# Fitting a nanobody to the strands and loops of a DUF2188 domain

The surface this nanobody covers is a set of beta strands and their adjoining loops on a DUF2188 domain-containing protein from Aeromicrobium. It mixes arginines and histidines with aromatic and aliphatic side chains, along with glycines that leave the backbone accessible.

The target sequence: MHDAVPAPSDEVETYPRHGLWHNRLIASDGGFLGTHTTRDEAVAAGRDEARWRRVPHVVREVDGSTQRRILDDA

The starting nanobody, a 120-residue VHH: DVQLVESGGGLVQAGGSLGLSCAASGTISKNNLMGWYRQAPGKQREMVATSVNGDRTIYADSAKGRFTISRDNAKNTVYLQMNSLKPEDTAVYYCNYLSFSGYLEPKDYWGQGTQVTVSS

Modelled complex:
């Protein structure tokens, strides 16, 4: 077993709360990654975090729904 | 559970200054975010300033250049220095604590608020 490989349920999530947009790592040792004033800035930062961590990127909308996972190695 | 206690509010003349503080106690998570919000009568609560990891701050446009947020991690306390106050800054100011942990949903806590009144 390689400890460098993320667990299957690990992901970066971008989500809104109280007028701000946040990124978090969902993982056993996960937590806060950053906060932004706009969705677009948060999504861009979250995509970059997910890419270098090699985990899915999920965007939660204001109504609680989630958008498609975005994996981007460009 | 986290308890937040705000202090430092009061009455001040326009152009004056006030410092607010908010101390967090209880079960403090490794990863958290603290900030200040305000609510004027008849308006929705709005973000004023947020301290992100103590390294980065975010300010509402109305606060930029006048307000400064700072944080003392040893005391789990966040401060808001408000300068050049205007009557439109009159509101109840609330401290917010947002925790992040593993697979758990983010959880936030609010203080009871402290009144800031700016007279012309």
């Amino acid at each position: 077993m390689h400890d460098a490989v993320p667990a299957p349920s690990d992901e970066v999530e971008t989500y809104p709360r109280h007028g701000l947009w946040h990124n978090r790592l969902i993982a056993s040792d996960g937590g806060f990654l950053g906060t932004h004033t706009t969705r677009d800035e948060a999504v861009a930062a979250g995509r970059d975090e997910a890419r270098w961590r090699r985990v899915p990127h999920v965007v939660r909308e204001v109504d609680g729904s989630t958008q498609r996972r975005i994996l981007d190695d460009a | 559970d986290v308890q937040l206690v705000e202090s430092g509010g009061g009455l001040v003349q326009a152009g004056g200054s006030l410092g607010l503080s908010c101390a967090a106690s209880g079960t403090i998570s490794k990863n958290n975010l603290m900030g200040w919000y305000r609510q004027a009568p008849g308006k929705q609560r709005e973000m004023v300033a947020t301290s992100v990891n103590g390294d980065r701050t975010i300010y509402a446009d109305s606060a930029k250049g006048r307000f400064t947020i700072s944080r003392d991690n040893a005391k789990n306390t966040v401060y808001l220095q408000m300068n050049s106050l205007k009557p439109e800054d009159t509101a109840v100011y609330y401290c917010n604590y947002l925790s992040f942990s593993g697979y758990l949903e983010p959880k936030d806590y609010w203080g009871q608020g402290t009144q800031v009144t700016v007279s012309s």

Residues are numbered sequentially along each chain, without an antibody numbering scheme. The structures and binding outcomes here are all computer predictions, and none is a measurement.

At the start, the binder's CDR3 stretches from the target's H18, across R17 and R24, to the loop around S28. CDR1 and CDR2 lie near the target's F32 and T35, while framework residues meet its H18 and L20. Each trial alters the working design, the best one so far, and is compared with it.

## L33P

The binder's L33, in CDR1, rests against the target's F32 and T35. With proline in its place, predicted binding is improved, and the change enters the working design.

P33 keeps the contact with F32, while the binder's V52 takes up the one with T35. Proline's compact ring plausibly suits the aromatic neighbor and may also steady the binder's backbone.

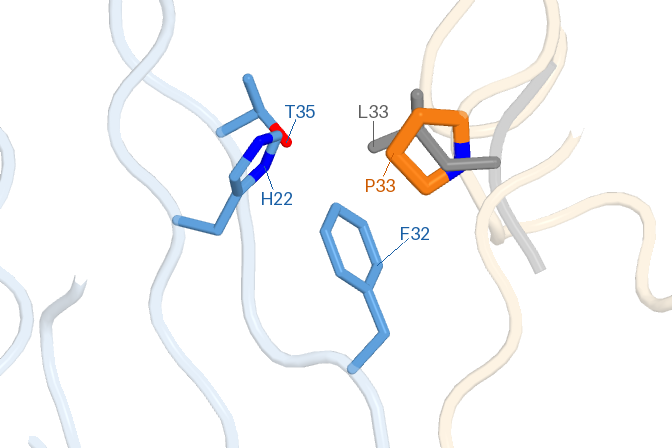
L33P near the target's H22, F32 and T35, with the old side chain gray, the new one orange and target residues blue. In every panel, a dashed line is a polar contact in that particular model; some don't hold up in repeat predictions, and the text doesn't count them.

## V52S+F100N

V52 in CDR2 touches the target's F32 and T35, and F100 in CDR3 lies against its Y15, R24, G31 and F32. The model rates the double change more likely to bind, so both are carried forward.

S52 retains only F32. N100 hydrogen-bonds to Y15 and still meets R24, G31 and F32, and the backbone of the binder's P106 gains a hydrogen bond to the target's R17. Smaller side chains may let the loops settle closer, but neither change can be credited alone.

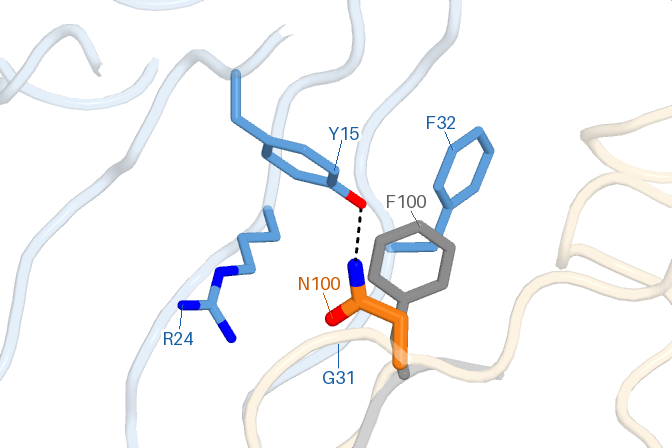
F100N among the target's Y15, R24, G31 and F32.

## Y103M

Y103 in CDR3 hydrogen-bonds to the target's D10 and lies along its I26, A27 and S28. Methionine leaves predicted binding about the same and is not adopted.

M103 covers the same stretch but loses the bond to D10. Covering that surface seems to matter more than the tyrosine hydroxyl does.

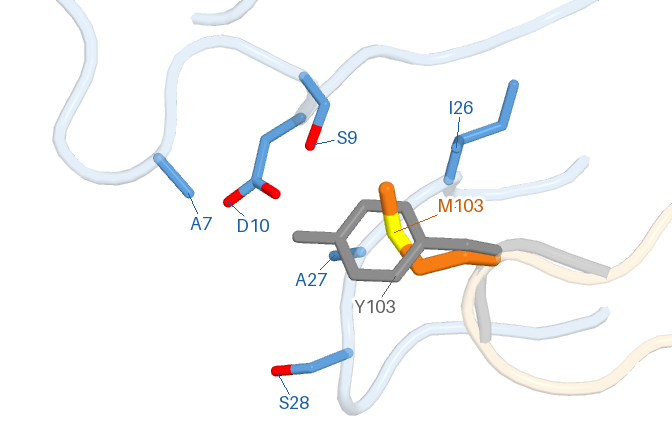
Y103M with the target's D10, I26, A27 and S28.

## E105D

The binder's E105, also in CDR3, forms salt bridges with the target's R24 and R60. Shortening it to aspartate makes no appreciable difference to predicted binding, and glutamate stays.

D105 pairs with R24 but no longer reaches R60. The binder's N100 also loses its hydrogen bond to the target's Y15 and its contact with F32. These interactions appear dispensable, at least while the acid still meets R24.

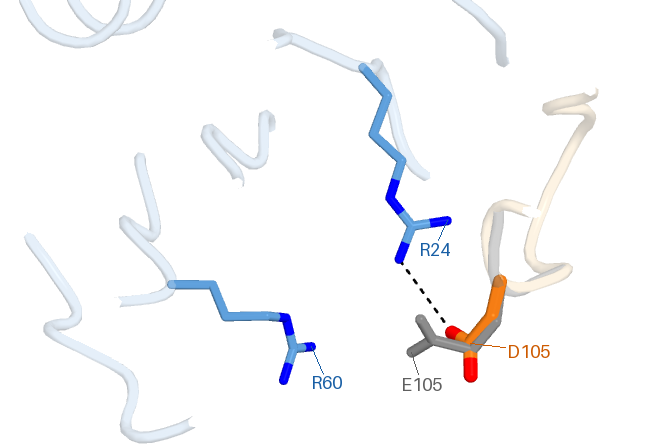
E105D beside the target's R24 and R60.

## L98A

L98 in CDR3 sits against the target's R17 and H22. Trimmed to alanine, it gives a design less likely to bind, by the model, so leucine is retained.

A98 has no consistent contact with the target. Arginine's hydrocarbon stem and histidine's ring both offer surface to a nonpolar side chain, and a methyl group is probably too short to use it.

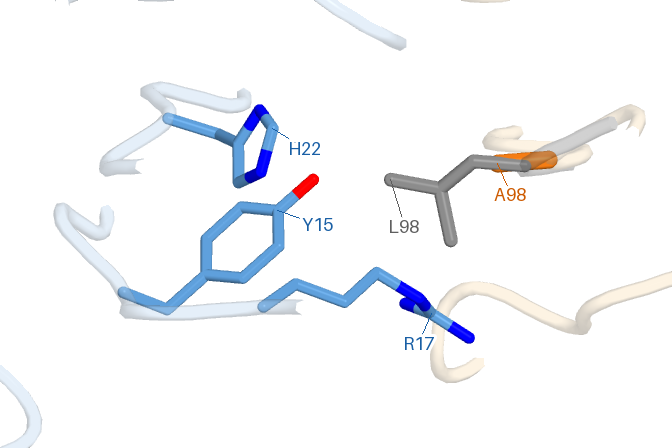
L98A near the target's Y15, R17 and H22.

## G102R

The binder's G102 joins CDR3 to the target's G30 through a hydrogen bond between their backbones. Arginine here reduces predicted binding and is set aside.

R102 instead touches the target's S28 and bonds to its backbone. The binder's S101 gains a backbone hydrogen bond to the target's R24, but Y103 loses its bond to the target's D10, and E105 its salt bridge to R24. A side chain probably prevents the close approach that glycine allows, shifting the loop.

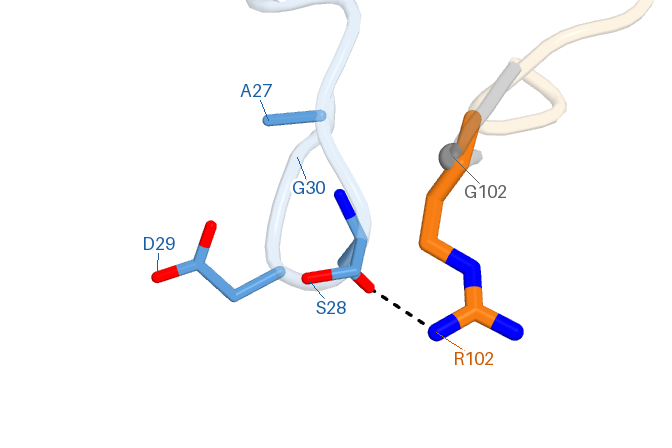
G102R beside the target's A27, S28, D29 and G30.

## L104Y+E105D

In CDR3, L104 hydrogen-bonds to the target's R24 through its own backbone, and E105 pairs with the target's R24 and R60. Predicted binding is essentially unchanged by the two changes, and neither is kept.

Y104 makes the same backbone bond, and D105 again reaches only R24. Since aspartate alone is also neutral, the tyrosine seems to add little.

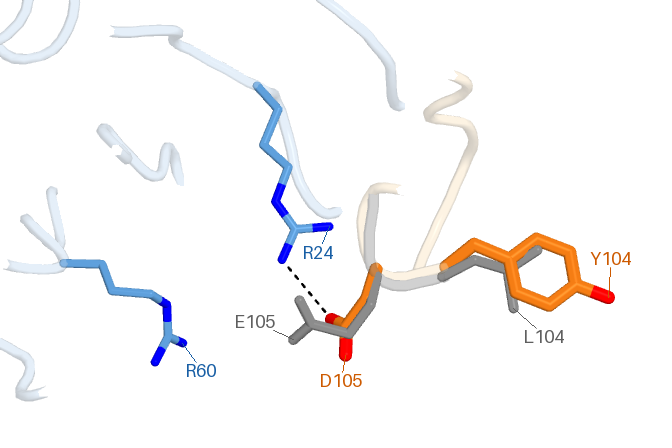
L104Y+E105D with the target's R24 and R60.

## S52R+G102Q

The binder's S52 touches the target's F32, while G102 holds the backbone link to the target's G30. This combination sharply reduces predicted binding and is discarded.

R52 still meets F32, but Q102 trades G30 for contact and a hydrogen bond with the target's S28. The binder's R56 and N100 lose their hydrogen bonds to the target's T35 backbone and Y15, respectively. The move to S28 echoes G102R, though the bulky R52 may share responsibility.

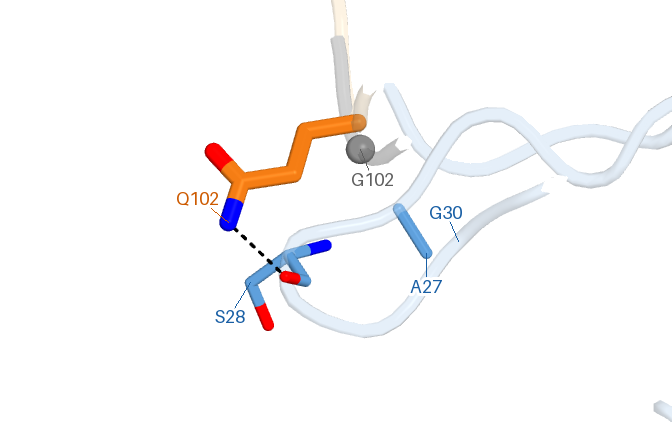
G102Q near the target's A27, S28 and G30.

## N100G

The binder's N100 hydrogen-bonds to the target's Y15 and contacts its R24, G31 and F32. With glycine, the model finds the design about as likely to bind as before, and asparagine remains.

G100 only grazes G31 and F32. Meanwhile the binder's N32 comes against the target's F32, and L98 reaches the target's Y15. These neighbors may compensate, or asparagine may contribute little to begin with.

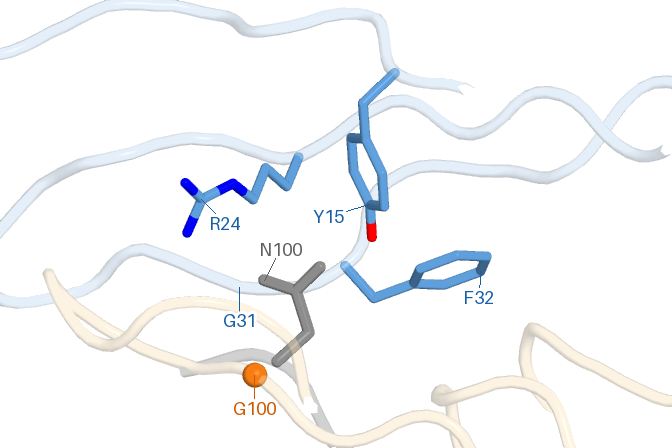
N100G amid the target's Y15, R24, G31 and F32.

## I58L+K107W

I58 in CDR2 leans on the target's T35 and T37, whereas K107 in CDR3 only brushes the target's R17. Together the changes leave predicted binding level, and the working design stands.

L58 meets the same threonines, as might be expected of an isomer. W107 is as marginal to R17 as lysine is, so its large ring apparently finds little to cover.

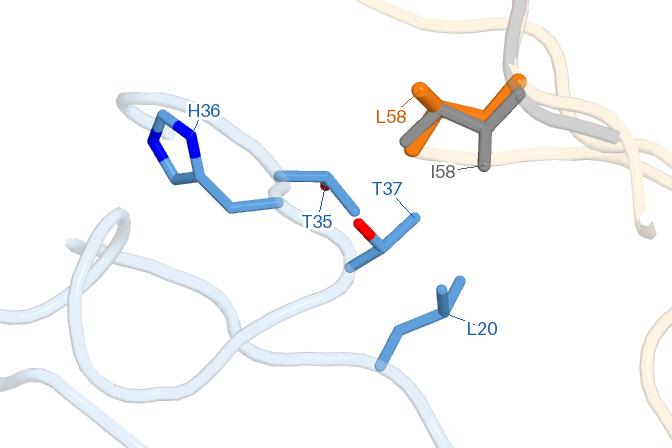
I58L near the target's L20, T35, H36 and T37.

## S52G+G102N

The binder's S52 rests on the target's F32, and G102 bonds to the backbone of the target's G30. The resulting design is far less likely to bind, by the model, and both changes are dropped.

G52 makes only a glancing contact with F32. N102, like arginine and glutamine there, gives up G30 and bonds to the backbone of the target's S28. The shared pattern suggests that position 102 needs glycine, although the cost of losing serine at 52 cannot be separated out.

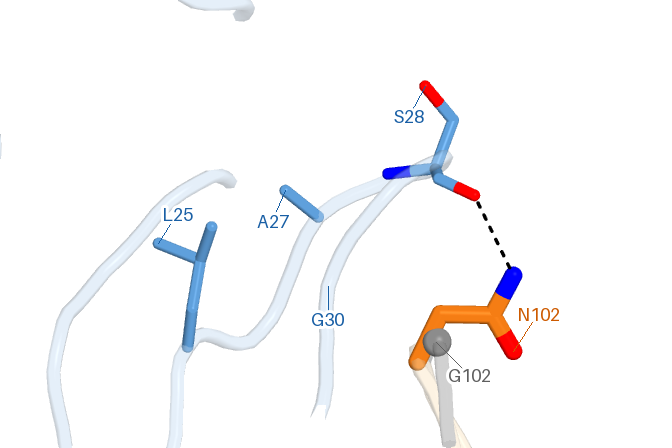
G102N with the target's L25, A27, S28 and G30.

## S101A

S101 in CDR3 makes only faint contact with the target's G30 and G31. Predicted binding holds steady with alanine, which is not taken forward.

A101 is just as peripheral, suggesting that the hydroxyl does little. Elsewhere, the binder's R56 loses its hydrogen bond to the target's T35 backbone at no evident cost.

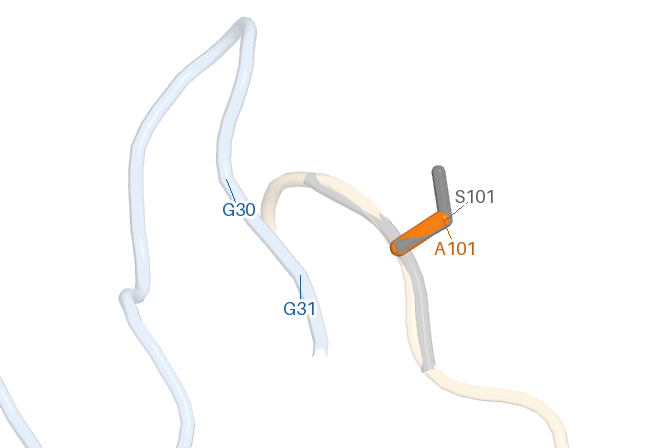
S101A beside the target's G30 and G31.

## P33D

The binder's P33 sits against the target's F32. Replacing it with aspartate causes a large fall in predicted binding, so proline stays.

D33 still touches F32, but the binder's S52 no longer does. A carboxylate is costly to shield from water and is probably a poor partner for this ring, which both leucine and proline meet with nonpolar atoms.

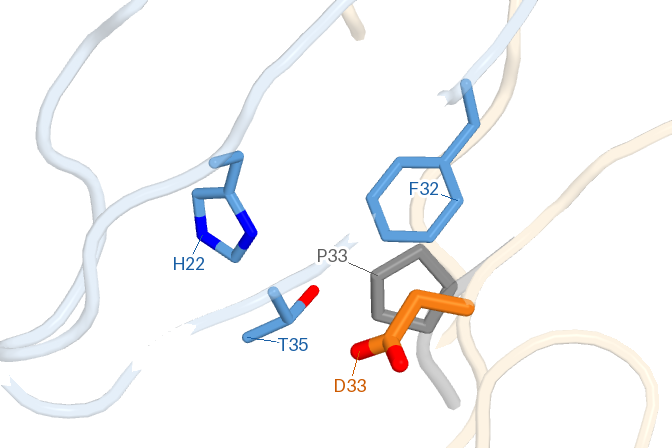
P33D near the target's H22, F32 and T35.

## N32K

The binder's N32, in CDR1, has only slight contact with the target's F32. Lysine makes the design much less likely to bind, according to the model, and is rejected.

K32 touches F32 just as lightly, so the contacts do not explain the loss. Asparagine might support the shape of CDR1, or added positive charge might be unwelcome near this arginine-bearing surface.

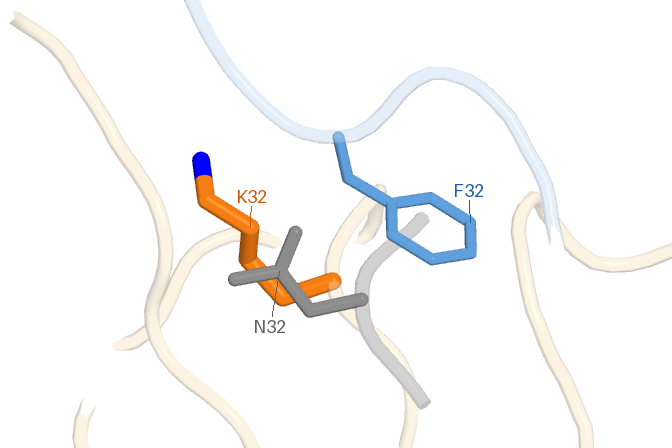
N32K beside the target's F32.

## N100V

The binder's N100 lies against the target's R24, G31 and F32, with a hydrogen bond to its Y15. Valine improves predicted binding and joins the working design.

V100 gives up the hydrogen bond and keeps the other contacts. A compact nonpolar group probably suits the space between arginine's stem and the phenyl ring. That would fit the glycine result too: removing the polar amide gains nothing unless something hydrophobic fills its place.

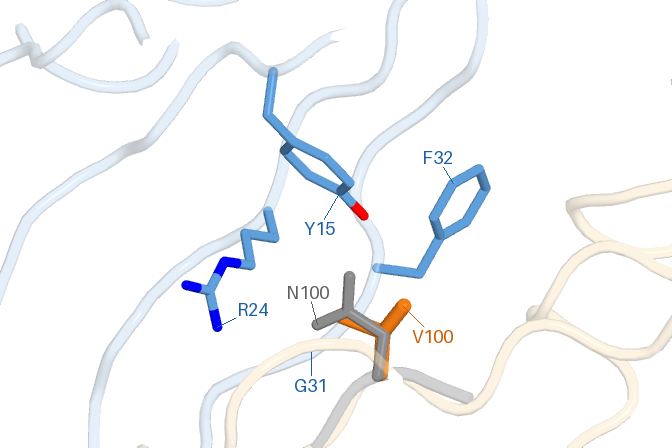
N100V among the target's Y15, R24, G31 and F32.

## T50R

T50 in CDR2 now only skims the target's L20. Predicted binding is reduced with arginine, and threonine is kept.

R50 brushes the target's L20, H22 and T35 without settling against any. The binder's I58 gains contact with L20, but framework residue M47 loses it, and L98 parts from H22. The long, charged side chain seems to disturb its neighbors' packing.

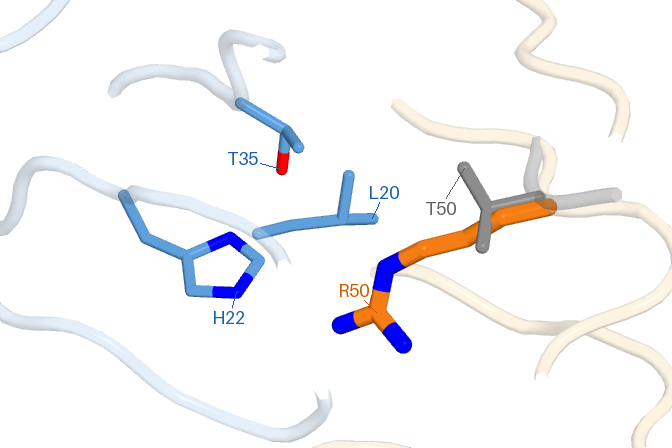
T50R near the target's L20, H22 and T35.

## L104E

The binder's L104 engages the target's R24 through a backbone hydrogen bond. Glutamate leaves predicted binding effectively unchanged, so leucine remains.

E104 preserves that bond and forms no salt bridge. With leucine, tyrosine and glutamate all tolerated, this side chain probably points away from the target.

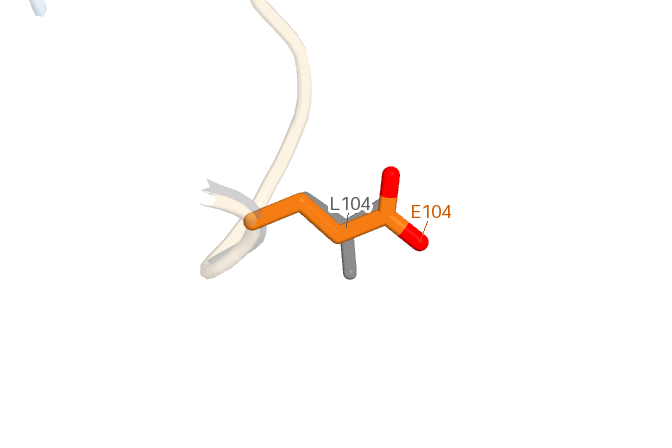
L104E, with no target residue close enough to be drawn.

## N53Y

N53 in CDR2 touches the target's F32. By the model, the tyrosine version is neither more nor less likely to bind, and it is not carried forward.

Y53 finds no stable contact with the target. The asparagine's contact thus appears expendable, and a nearby aromatic ring does not automatically stack on F32.

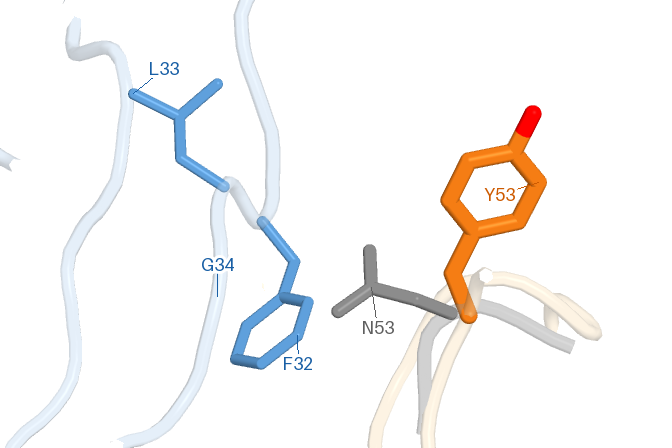
N53Y near the target's F32, L33 and G34.

## The resulting nanobody

The best design overall carries L33P+V52S+F100V, with position 100 reaching valine by way of asparagine. Its predicted binding is greatly improved over the start, and the model is confident in its interface.

The final sequence: DVQLVESGGGLVQAGGSLGLSCAASGTISKNNPMGWYRQAPGKQREMVATSSNGDRTIYADSAKGRFTISRDNAKNTVYLQMNSLKPEDTAVYYCNYLSVSGYLEPKDYWGQGTQVTVSS

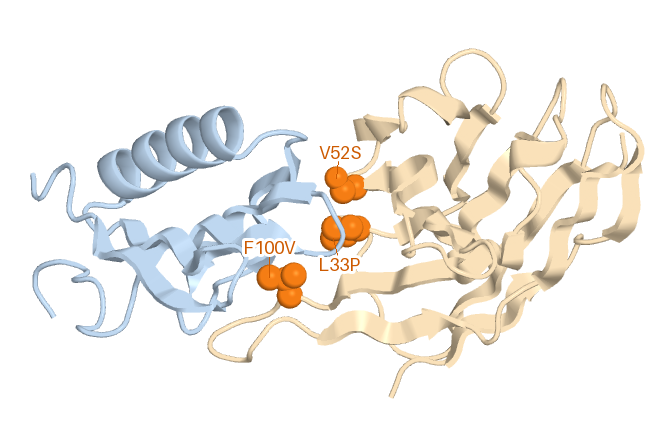
The final complex, with the target pale blue, the binder pale orange and the side chains that differ from the start as orange spheres.

## What this target wants from a binder

The predictions favor compact, uncharged side chains around the target's F32: proline at binder position 33 and valine at 100. Serine at 52 accompanies them, though its own contribution is never isolated. They also favor glycine at 102, bonded to the backbone of the target's G30, and a nonpolar side chain at 98 long enough to reach the target's R17 and H22.

Around these, binder position 103 covers the target's I26 to S28 with either tyrosine or methionine, and either acid at 105 pairs with its R24. Position 104 contributes through its backbone and accepts varied side chains. The binder's P106 and D108 engage the target's R17, and D108, Y37 and W110 surround its H18, but these positions are untested.

The changes to avoid, by the model, are aspartate at binder position 33, lysine at 32, arginine at 50, alanine at 98 and added bulk at 102. Close nonpolar fit and the backbone link to the target's G30 appear to count for more than extra side-chain hydrogen bonds.